# Reshaping a minibinder for a DUF402 protein

The target is a DUF402 domain-containing protein from Bacillota, possibly a single domain of it, and the starting design is a helical minibinder of 66 residues.

Target sequence: MNEIKLYRKRFIPNETIFLKDDIILHRDEDVIITKWFVFRPKEDFDHGISCYYIKQGFKVSKFLNEKNELVYYYCDIIDTEYKKEQNSYIFSDLLADVIIYENGFVKVVDLAELADCLESGIISEKIVKDALRRLDSLLQIIYTNGFTKLSRLLEIEE

Starting design: QEPDLSGMTEEEKRREFFRQLREAERLRGEREGDEALAAAVRVARSLDKPAQDAAFASLVDRLFDQ

Predicted structure:
């Protein structure tokens, strides 16, 4: 069985989406690298490449326009479950995100949603703690000039 | 600076990948180290799939090492 199936799980709205059109460029036990295309009128971006850092609990994505120029990097905090029987990965979005712009500006978004979901009982205290620790780890890498190394794996596609 | 991959055998590319990766480690924190890392990725992209997967696994192993 050489094909894996990738799913994205969200807590708001509560959904699990099969990423049927994602192209698997690389997979090992630590990392999955994908290429994907979007269809969105009037959006700046056309496609992207994502690297899922499974053990570290975050995903780094390079968003590109039709001319293959960088729009921004978008980082999701995730939890990964591998289901061997279906050869499937489920990536749960843990709500916190980081956007890194070409000029170097770093924006952390959706922290209020993380707090709201904990308060409403949609996610557990453990998930919130995991999300915060993984976000902190990612930010430490970004702030200490380590992000370039993380983004190099996205160059698997020129 | 960038390796010329045309005409290289798979074995030569694999050796070049590890040469660039070692250079990136030696020059960690320097511009030239970042350039060596980019070159290693470019060589890895040119490998046949089994070797490419091994090369990227090696890159991943080194990202969080020290």
């Amino acid at each position: 069985m050489n094909e894996i199936k990738l799913y994205r799980k969200r807590f708001i709205p509560n959904e699990t989406i099969f990423l049927k059109d994602d192209i698997i460029l690389h997979r090992d036990e630590d990392v999955i690298i994908t290429k994907w295309f979007v269809f969105r009128p009037k959006e700046d971006f056309d496609h992207g490449i994502s690297c899922y850092y499974i053990k570290q609990g975050f995903k780094v994505s390079k968003f590109l326009n039709e001319k293959n120029e960088l729009v921004y990097y978008y980082c999701d905090i995730i939890d990964t479950e591998y289901k061997k029987e279906q050869n499937s990965y489920i990536f749960s979005d843990l709500l916190a995100d980081v956007i890194i712009y070409e000029n170097g500006f770093v924006k952390v978004v959706d922290l209020a949603e993380l707090a709201d979901c904990l308060e409403s009982g949609i996610i557990s205290e453990k998930i919130v703690k995991d999300a915060l620790r993984r976000l902190d780890s990612l930010l430490q890498i970004i702030y200490t000039n380590g992000f370039t190394k993380l983004s190099r794996l996205l160059e698997i596609e020129e | 600076q960038e390796p010329d991959l045309s005409g290289m055998t798979e074995e030569e590319k694999r050796r070049e990948f590890f040469r660039q990766l070692r250079e990136a480690e030696r020059l960690r924190g320097e511009r030239e180290g970042d350039e060596a890392l980019a070159a290693a990725v470019r060589v890895a992209r040119s490998l046949d799939k089994p070797a490419q997967d091994a090369a990227f696994a090696s890159l991943v192993d080194r990202l969080f090492d020290q």

The binder's second helix lies along target Arg152, which forms a salt bridge with binder Asp34. Its third helix runs from target His26 past Leu153 to a largely hydrophobic patch around Tyr53 and Phe58.

All structures and shifts in binding described here are computed, and none has been checked by experiment. Each round changes the binder and compares it with the current lead, initially the starting design.

## Round 1: p.Val41Lys + p.Arg45Asp + p.Lys49Asp

Binder Val41 rests on target Arg152, while binder Arg45 and Lys49 hydrogen-bond to the target backbone at Glu155 and Leu25. What happens when all three change charge?

Result: Predicted affinity is far lower, and no reliable pose emerges. Aspartate cannot donate those hydrogen bonds, and lysine may repel target Arg152.

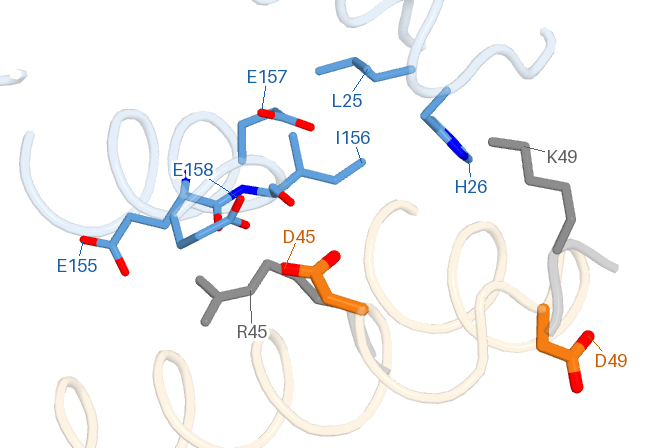
p.Arg45Asp and p.Lys49Asp overlaid near target Leu25 and Glu155, with old side chains gray, new ones orange and target residues blue. Here and below, any dashes link polar atoms that lie close in one sampled model; the text follows the consensus of the predictions, so the two can differ.

## Round 2: p.Val60Lys

Binder Val60 sits against target Val31. Does lysine suit this spot?

Result: The variant is expected to be a much weaker binder, with no trustworthy placement. A long, charged side chain probably fits this small hydrophobic contact poorly.

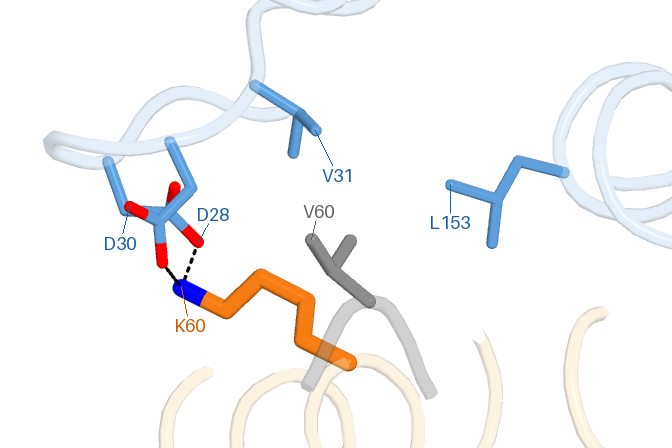
p.Val60Lys beside target Val31 and Leu153.

## Round 3: p.Gln52Ser + p.Ala54Leu + p.Arg62Tyr

Binder Gln52 grazes target Leu25 and Ile156; binder Ala54 and Arg62 have no lasting partners. What does replacing them do?

Result: Predicted affinity is about level, so the lead stays. Binder Tyr62 reaches target Lys149, but binder Asp53 loses its hydrogen bond to target His26. Gains and losses may cancel.

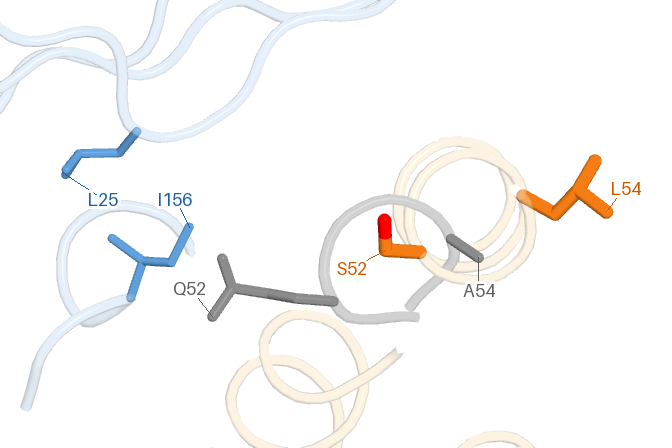
p.Gln52Ser and p.Ala54Leu with target Leu25 and Ile156.

## Round 4: p.Met8Leu + p.Val41Leu + p.Leu59Ala

Binder Met8 makes no steady contact, Val41 meets target Arg152, and binder Leu59 meets target Leu153. Can these hydrophobic residues be resized?

Result: The modelled interaction gets much weaker, and the pose is uncertain. Crowding at binder position 41 or a gap at 59 could be responsible.

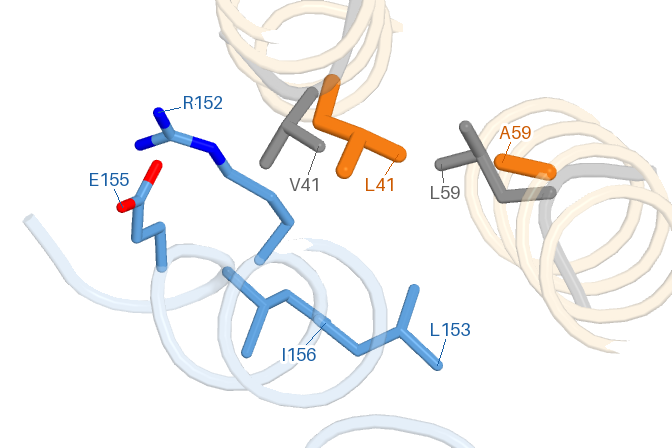
p.Val41Leu and p.Leu59Ala overlaid near target Arg152 and Leu153.

## Round 5: p.Arg28Lys + p.Leu59Tyr + p.Phe64Tyr

Binder Arg28 lies near the like-charged target Lys149, and binder Leu59 touches target Leu153. Binder Phe64 nestles among target Tyr53, Gln56, Phe58, Ile141 and Leu150. How do a lysine and two tyrosines fare?

Result: The set is computed to be highly unfavorable, with no dependable pose. Burying tyrosine hydroxyls among nonpolar groups may be costly.

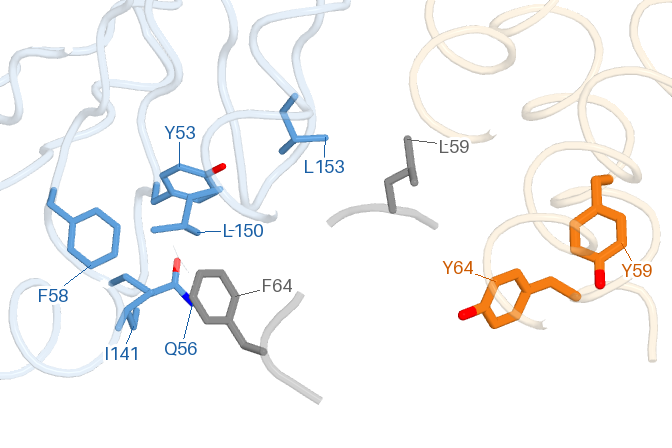
p.Phe64Tyr and p.Leu59Tyr overlaid near target Tyr53, Phe58 and Leu153.

## Round 6: p.Glu25Phe + p.Asp34Ser + p.Ala57Phe

Binder Glu25 has no regular partner, Asp34 pairs with target Arg152, and binder Ala57 brushes target His26 and Asp28. What comes of trading the acids and adding rings?

Result: Predicted affinity falls sharply, and the binder has no clear placement. Serine cannot keep the salt bridge, and binder Phe57 may lack room.

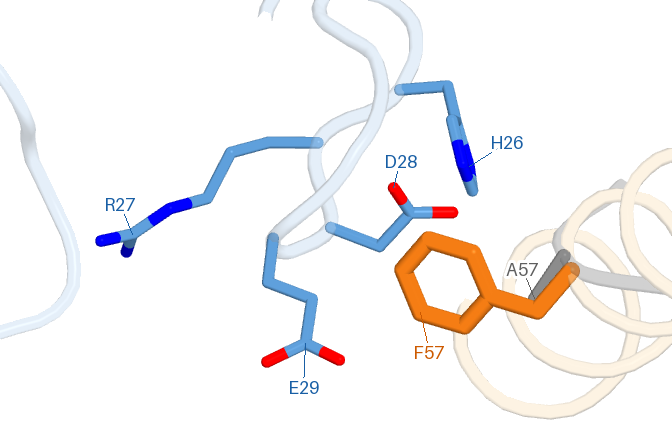
p.Ala57Phe overlaid near target His26 and Asp28.

## Round 7: p.Ala38Arg + p.Val41Tyr + p.Phe64His

Binder Ala38 and Val41 lie against target Arg152, and binder Phe64 fills the hydrophobic patch. Do more polar side chains fit?

Result: A far weaker binder is expected, without a credible pose. Added bulk and positive charge could clash with target Arg152, while histidine offers the patch less nonpolar surface.

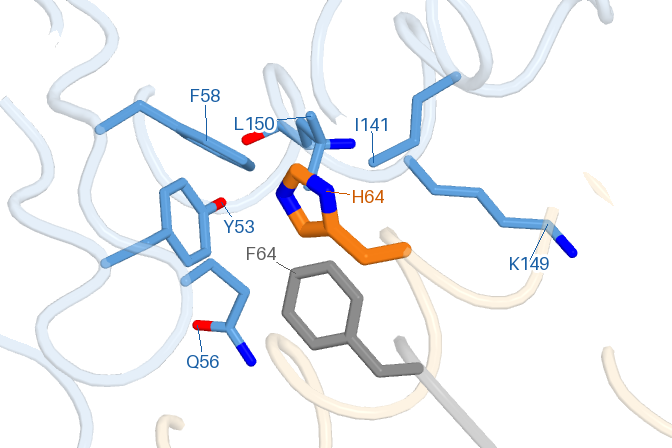
p.Phe64His overlaid among target Tyr53, Phe58 and Leu150.

## Round 8: p.Glu2Arg + p.Gly29Asp + p.Arg62Tyr

Binder Glu2 and Gly29, both in loops, and Arg62, in the third helix, make no sustained target contact. Does changing them matter?

Result: The modelled interaction gets stronger, and this variant becomes the current lead. Only binder Tyr62 touches the target, lying against Lys149, where a ring plausibly suits better than another positive charge. Yet round 3 included it without a net gain, so it cannot take sole credit.

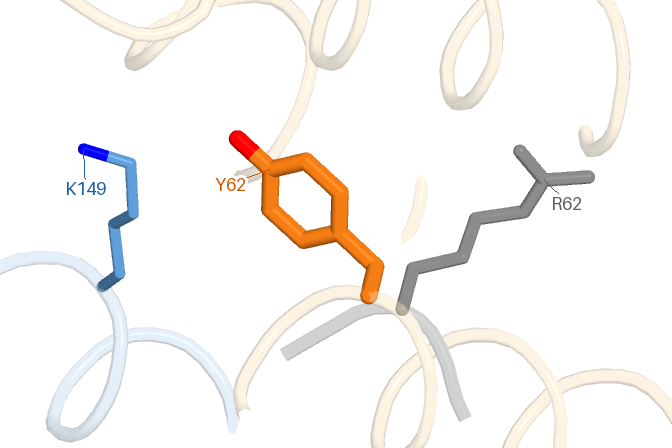
p.Arg62Tyr beside target Lys149.

## Round 9: p.Leu37Arg + p.Phe56Met + p.Phe64Ile

Binder Leu37 leans on target Lys149 and Arg152. Binder Phe56 contacts target His26, Ile33 and Leu153, and binder Phe64 occupies its patch. How do arginine and two nonaromatic residues compare?

Result: Predicted affinity is much lower, with no convincing pose. Charge repulsion at binder position 37 and the lost rings are both possible causes.

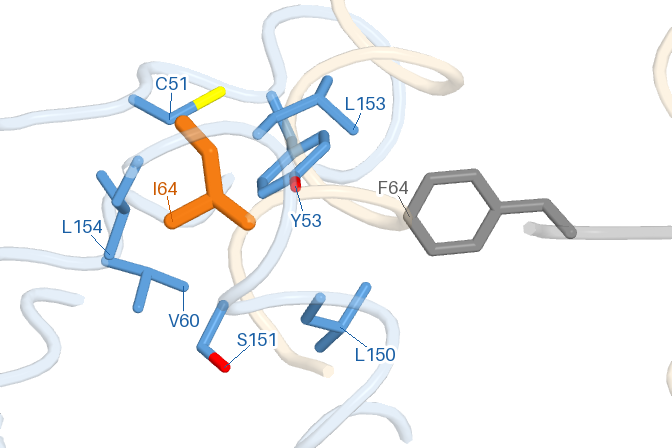
p.Phe64Ile overlaid near target Tyr53, Leu150 and Leu153.

## Round 10: p.Arg45Gly

In the current lead, binder Arg45 touches target Leu25 and hydrogen-bonds to its backbone. What if the side chain goes?

Result: The change is computed to be strongly favorable and joins the lead. Binder Gly45 only skims target Ile156, while binder Arg42 now rests on target Glu158. Removing bulk may let the helix settle closer, though the contacts hardly explain so large a gain.

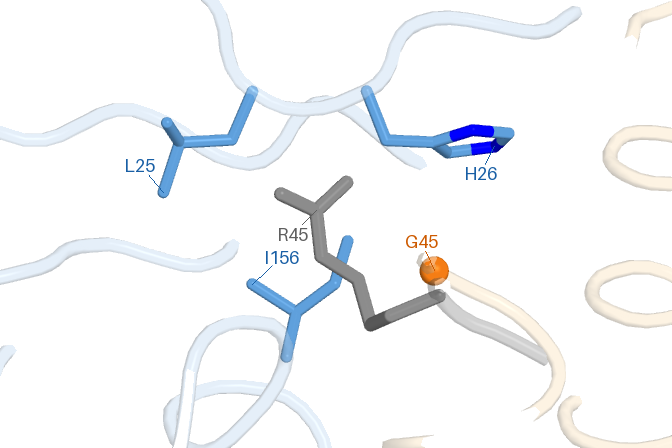
p.Arg45Gly near target Leu25, His26 and Ile156.

## Round 11: p.Gln52Ser + p.Leu63Ile + p.Asp65Glu

Binder Gln52 now hydrogen-bonds to target His26. Binder Leu63 contacts target Tyr53, Lys149 and Leu153, while binder Asp65 has no steady partner. What do these chemically modest swaps do?

Result: The modelled interaction gets far weaker, leaving the pose unresolved. Serine may fall short of target His26, and isoleucine branches differently from leucine.

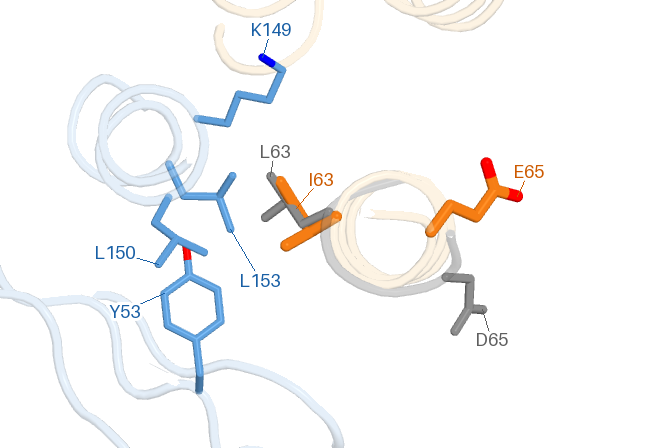
p.Leu63Ile and p.Asp65Glu overlaid near target Tyr53, Lys149 and Leu153.

## Round 12: p.Leu21Phe

Binder Leu21, in the first helix, makes no lasting target contact. Does a ring here register?

Result: Predicted affinity is essentially unchanged, and the lead stays. Phenylalanine also remains clear of the target, which probably explains why.

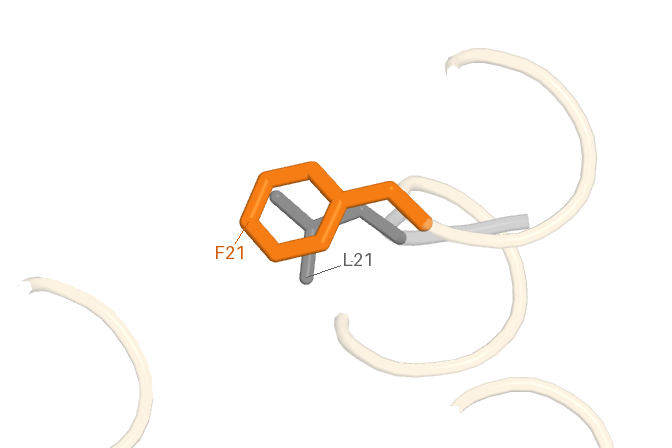
p.Leu21Phe, with no target residue close enough to draw.

## Round 13: p.Gln52Ser

Binder Gln52 rests on target His26 and hydrogen-bonds to it. What does serine do by itself?

Result: This is expected to be a much weaker binder, and it finds no reliable pose. This change alone could account for round 11. It was tolerated in round 3, perhaps because glutamine had no such bond in that earlier design.

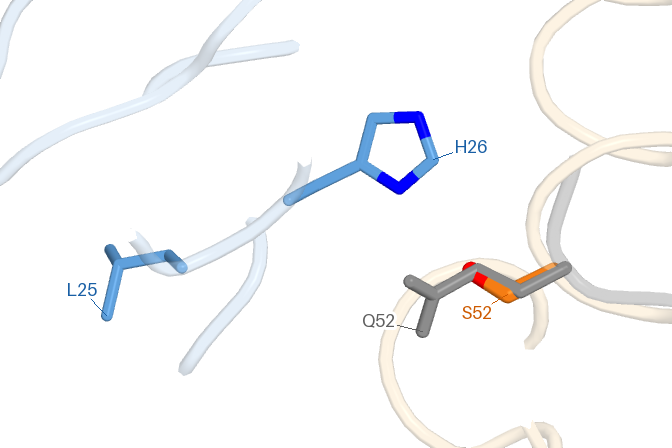
p.Gln52Ser overlaid near target Leu25 and His26.

## Round 14: p.Phe56Trp

Binder Phe56 now touches target His26, Val31, Ile33, Leu153 and Ile156. How does a larger ring system sit?

Result: Predicted affinity drops steeply. Tryptophan gains a hydrogen bond to target His26 but loses target Val31, and binder Val41 leaves target Ile156. The extra bulk seems to disturb a close fit.

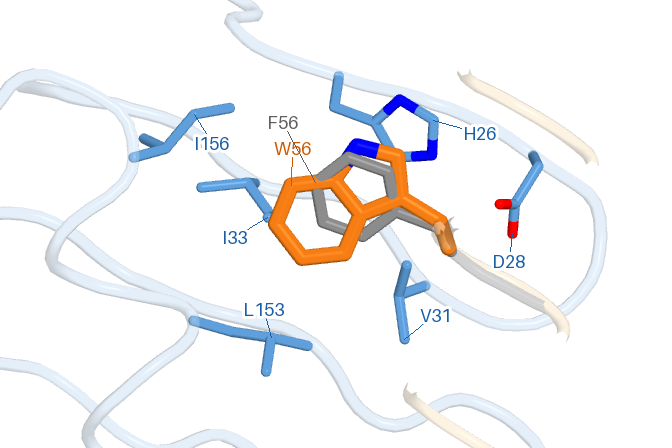
p.Phe56Trp among target His26, Val31, Ile33, Leu153 and Ile156.

## Round 15: p.Leu37Tyr + p.Phe56Met + p.Ala57Leu

Binder Leu37 lies on target Lys149 and Arg152, binder Phe56 sits between target His26 and Leu153, and binder Ala57 grazes target Asp30. What does reshaping all three do?

Result: The combination is computed to be very unfavorable. Binder Tyr37 hydrogen-bonds to the backbone of target Lys149, and binder Leu57 reaches target Asp28. However, binder Met56 misses target Val31, and binder Asp34 trades target Arg152 for Lys149. The new contacts apparently cannot offset the rearrangement.

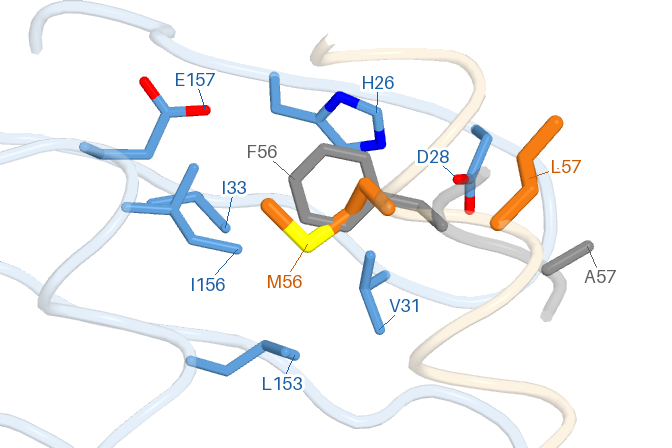
p.Phe56Met and p.Ala57Leu near target His26, Asp28 and Val31.

## Round 16: p.Asp34Glu + p.Arg42Ile + p.Phe64Leu

Binder Asp34 pairs with target Arg152, binder Arg42 contacts target Glu158, and binder Phe64 sits in its patch. Can a longer acid and two aliphatic residues stand in?

Result: The modelled interaction gets much weaker, with no settled pose. Altered salt-bridge geometry, lost charge or an underfilled patch could each contribute.

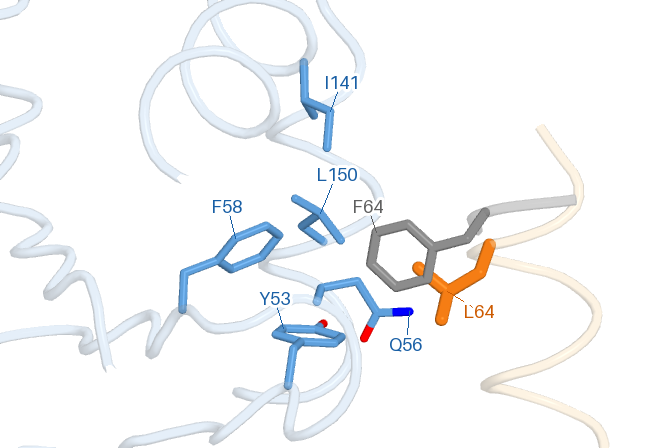
p.Phe64Leu overlaid among target Tyr53, Phe58 and Ile141.

## The final design

The best design comes from round 10 and carries p.Glu2Arg + p.Gly29Asp + p.Arg45Gly + p.Arg62Tyr. Its predicted affinity is far higher than the starting design's, and its interface is modelled with confidence.

Final sequence: QRPDLSGMTEEEKRREFFRQLREAERLRDEREGDEALAAAVRVAGSLDKPAQDAAFASLVDYLFDQ

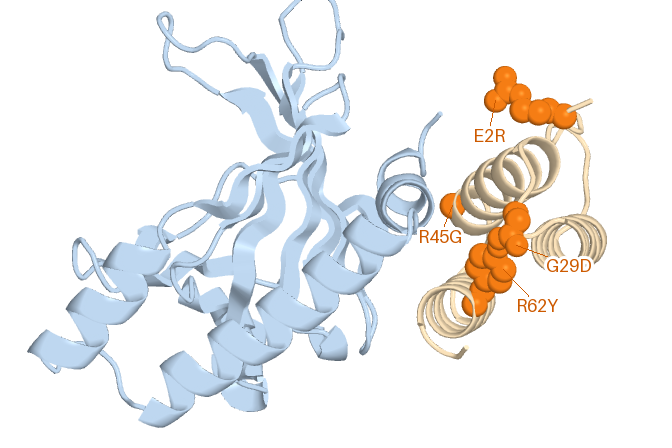
The final complex, with the target pale blue, the binder pale orange and changed side chains as orange spheres.

## What this target wants

The predictions favor a closely fitted hydrophobic face on the binder's third helix: Phe56 against target Val31, Ile33 and Leu153, Leu63 against target Tyr53, and Phe64 in the patch around target Phe58. Every variant replacing Phe64 does much worse in the models, though each also carries other changes.

On the second helix, they favor Asp34 paired with target Arg152, compact nonpolar residues at binder positions 37, 38 and 41, and glycine over arginine at 45. In this setting, binder position 52 needs glutamine's reach to target His26. Tyrosine at binder position 62 sits well against target Lys149, although its own contribution is unproven.

The clearest things to avoid, each tested alone, are lysine at binder position 60, tryptophan at 56 and serine at 52 once glutamine bonds to target His26. Combined changes also argue against adding positive charge beside target Lys149 and Arg152.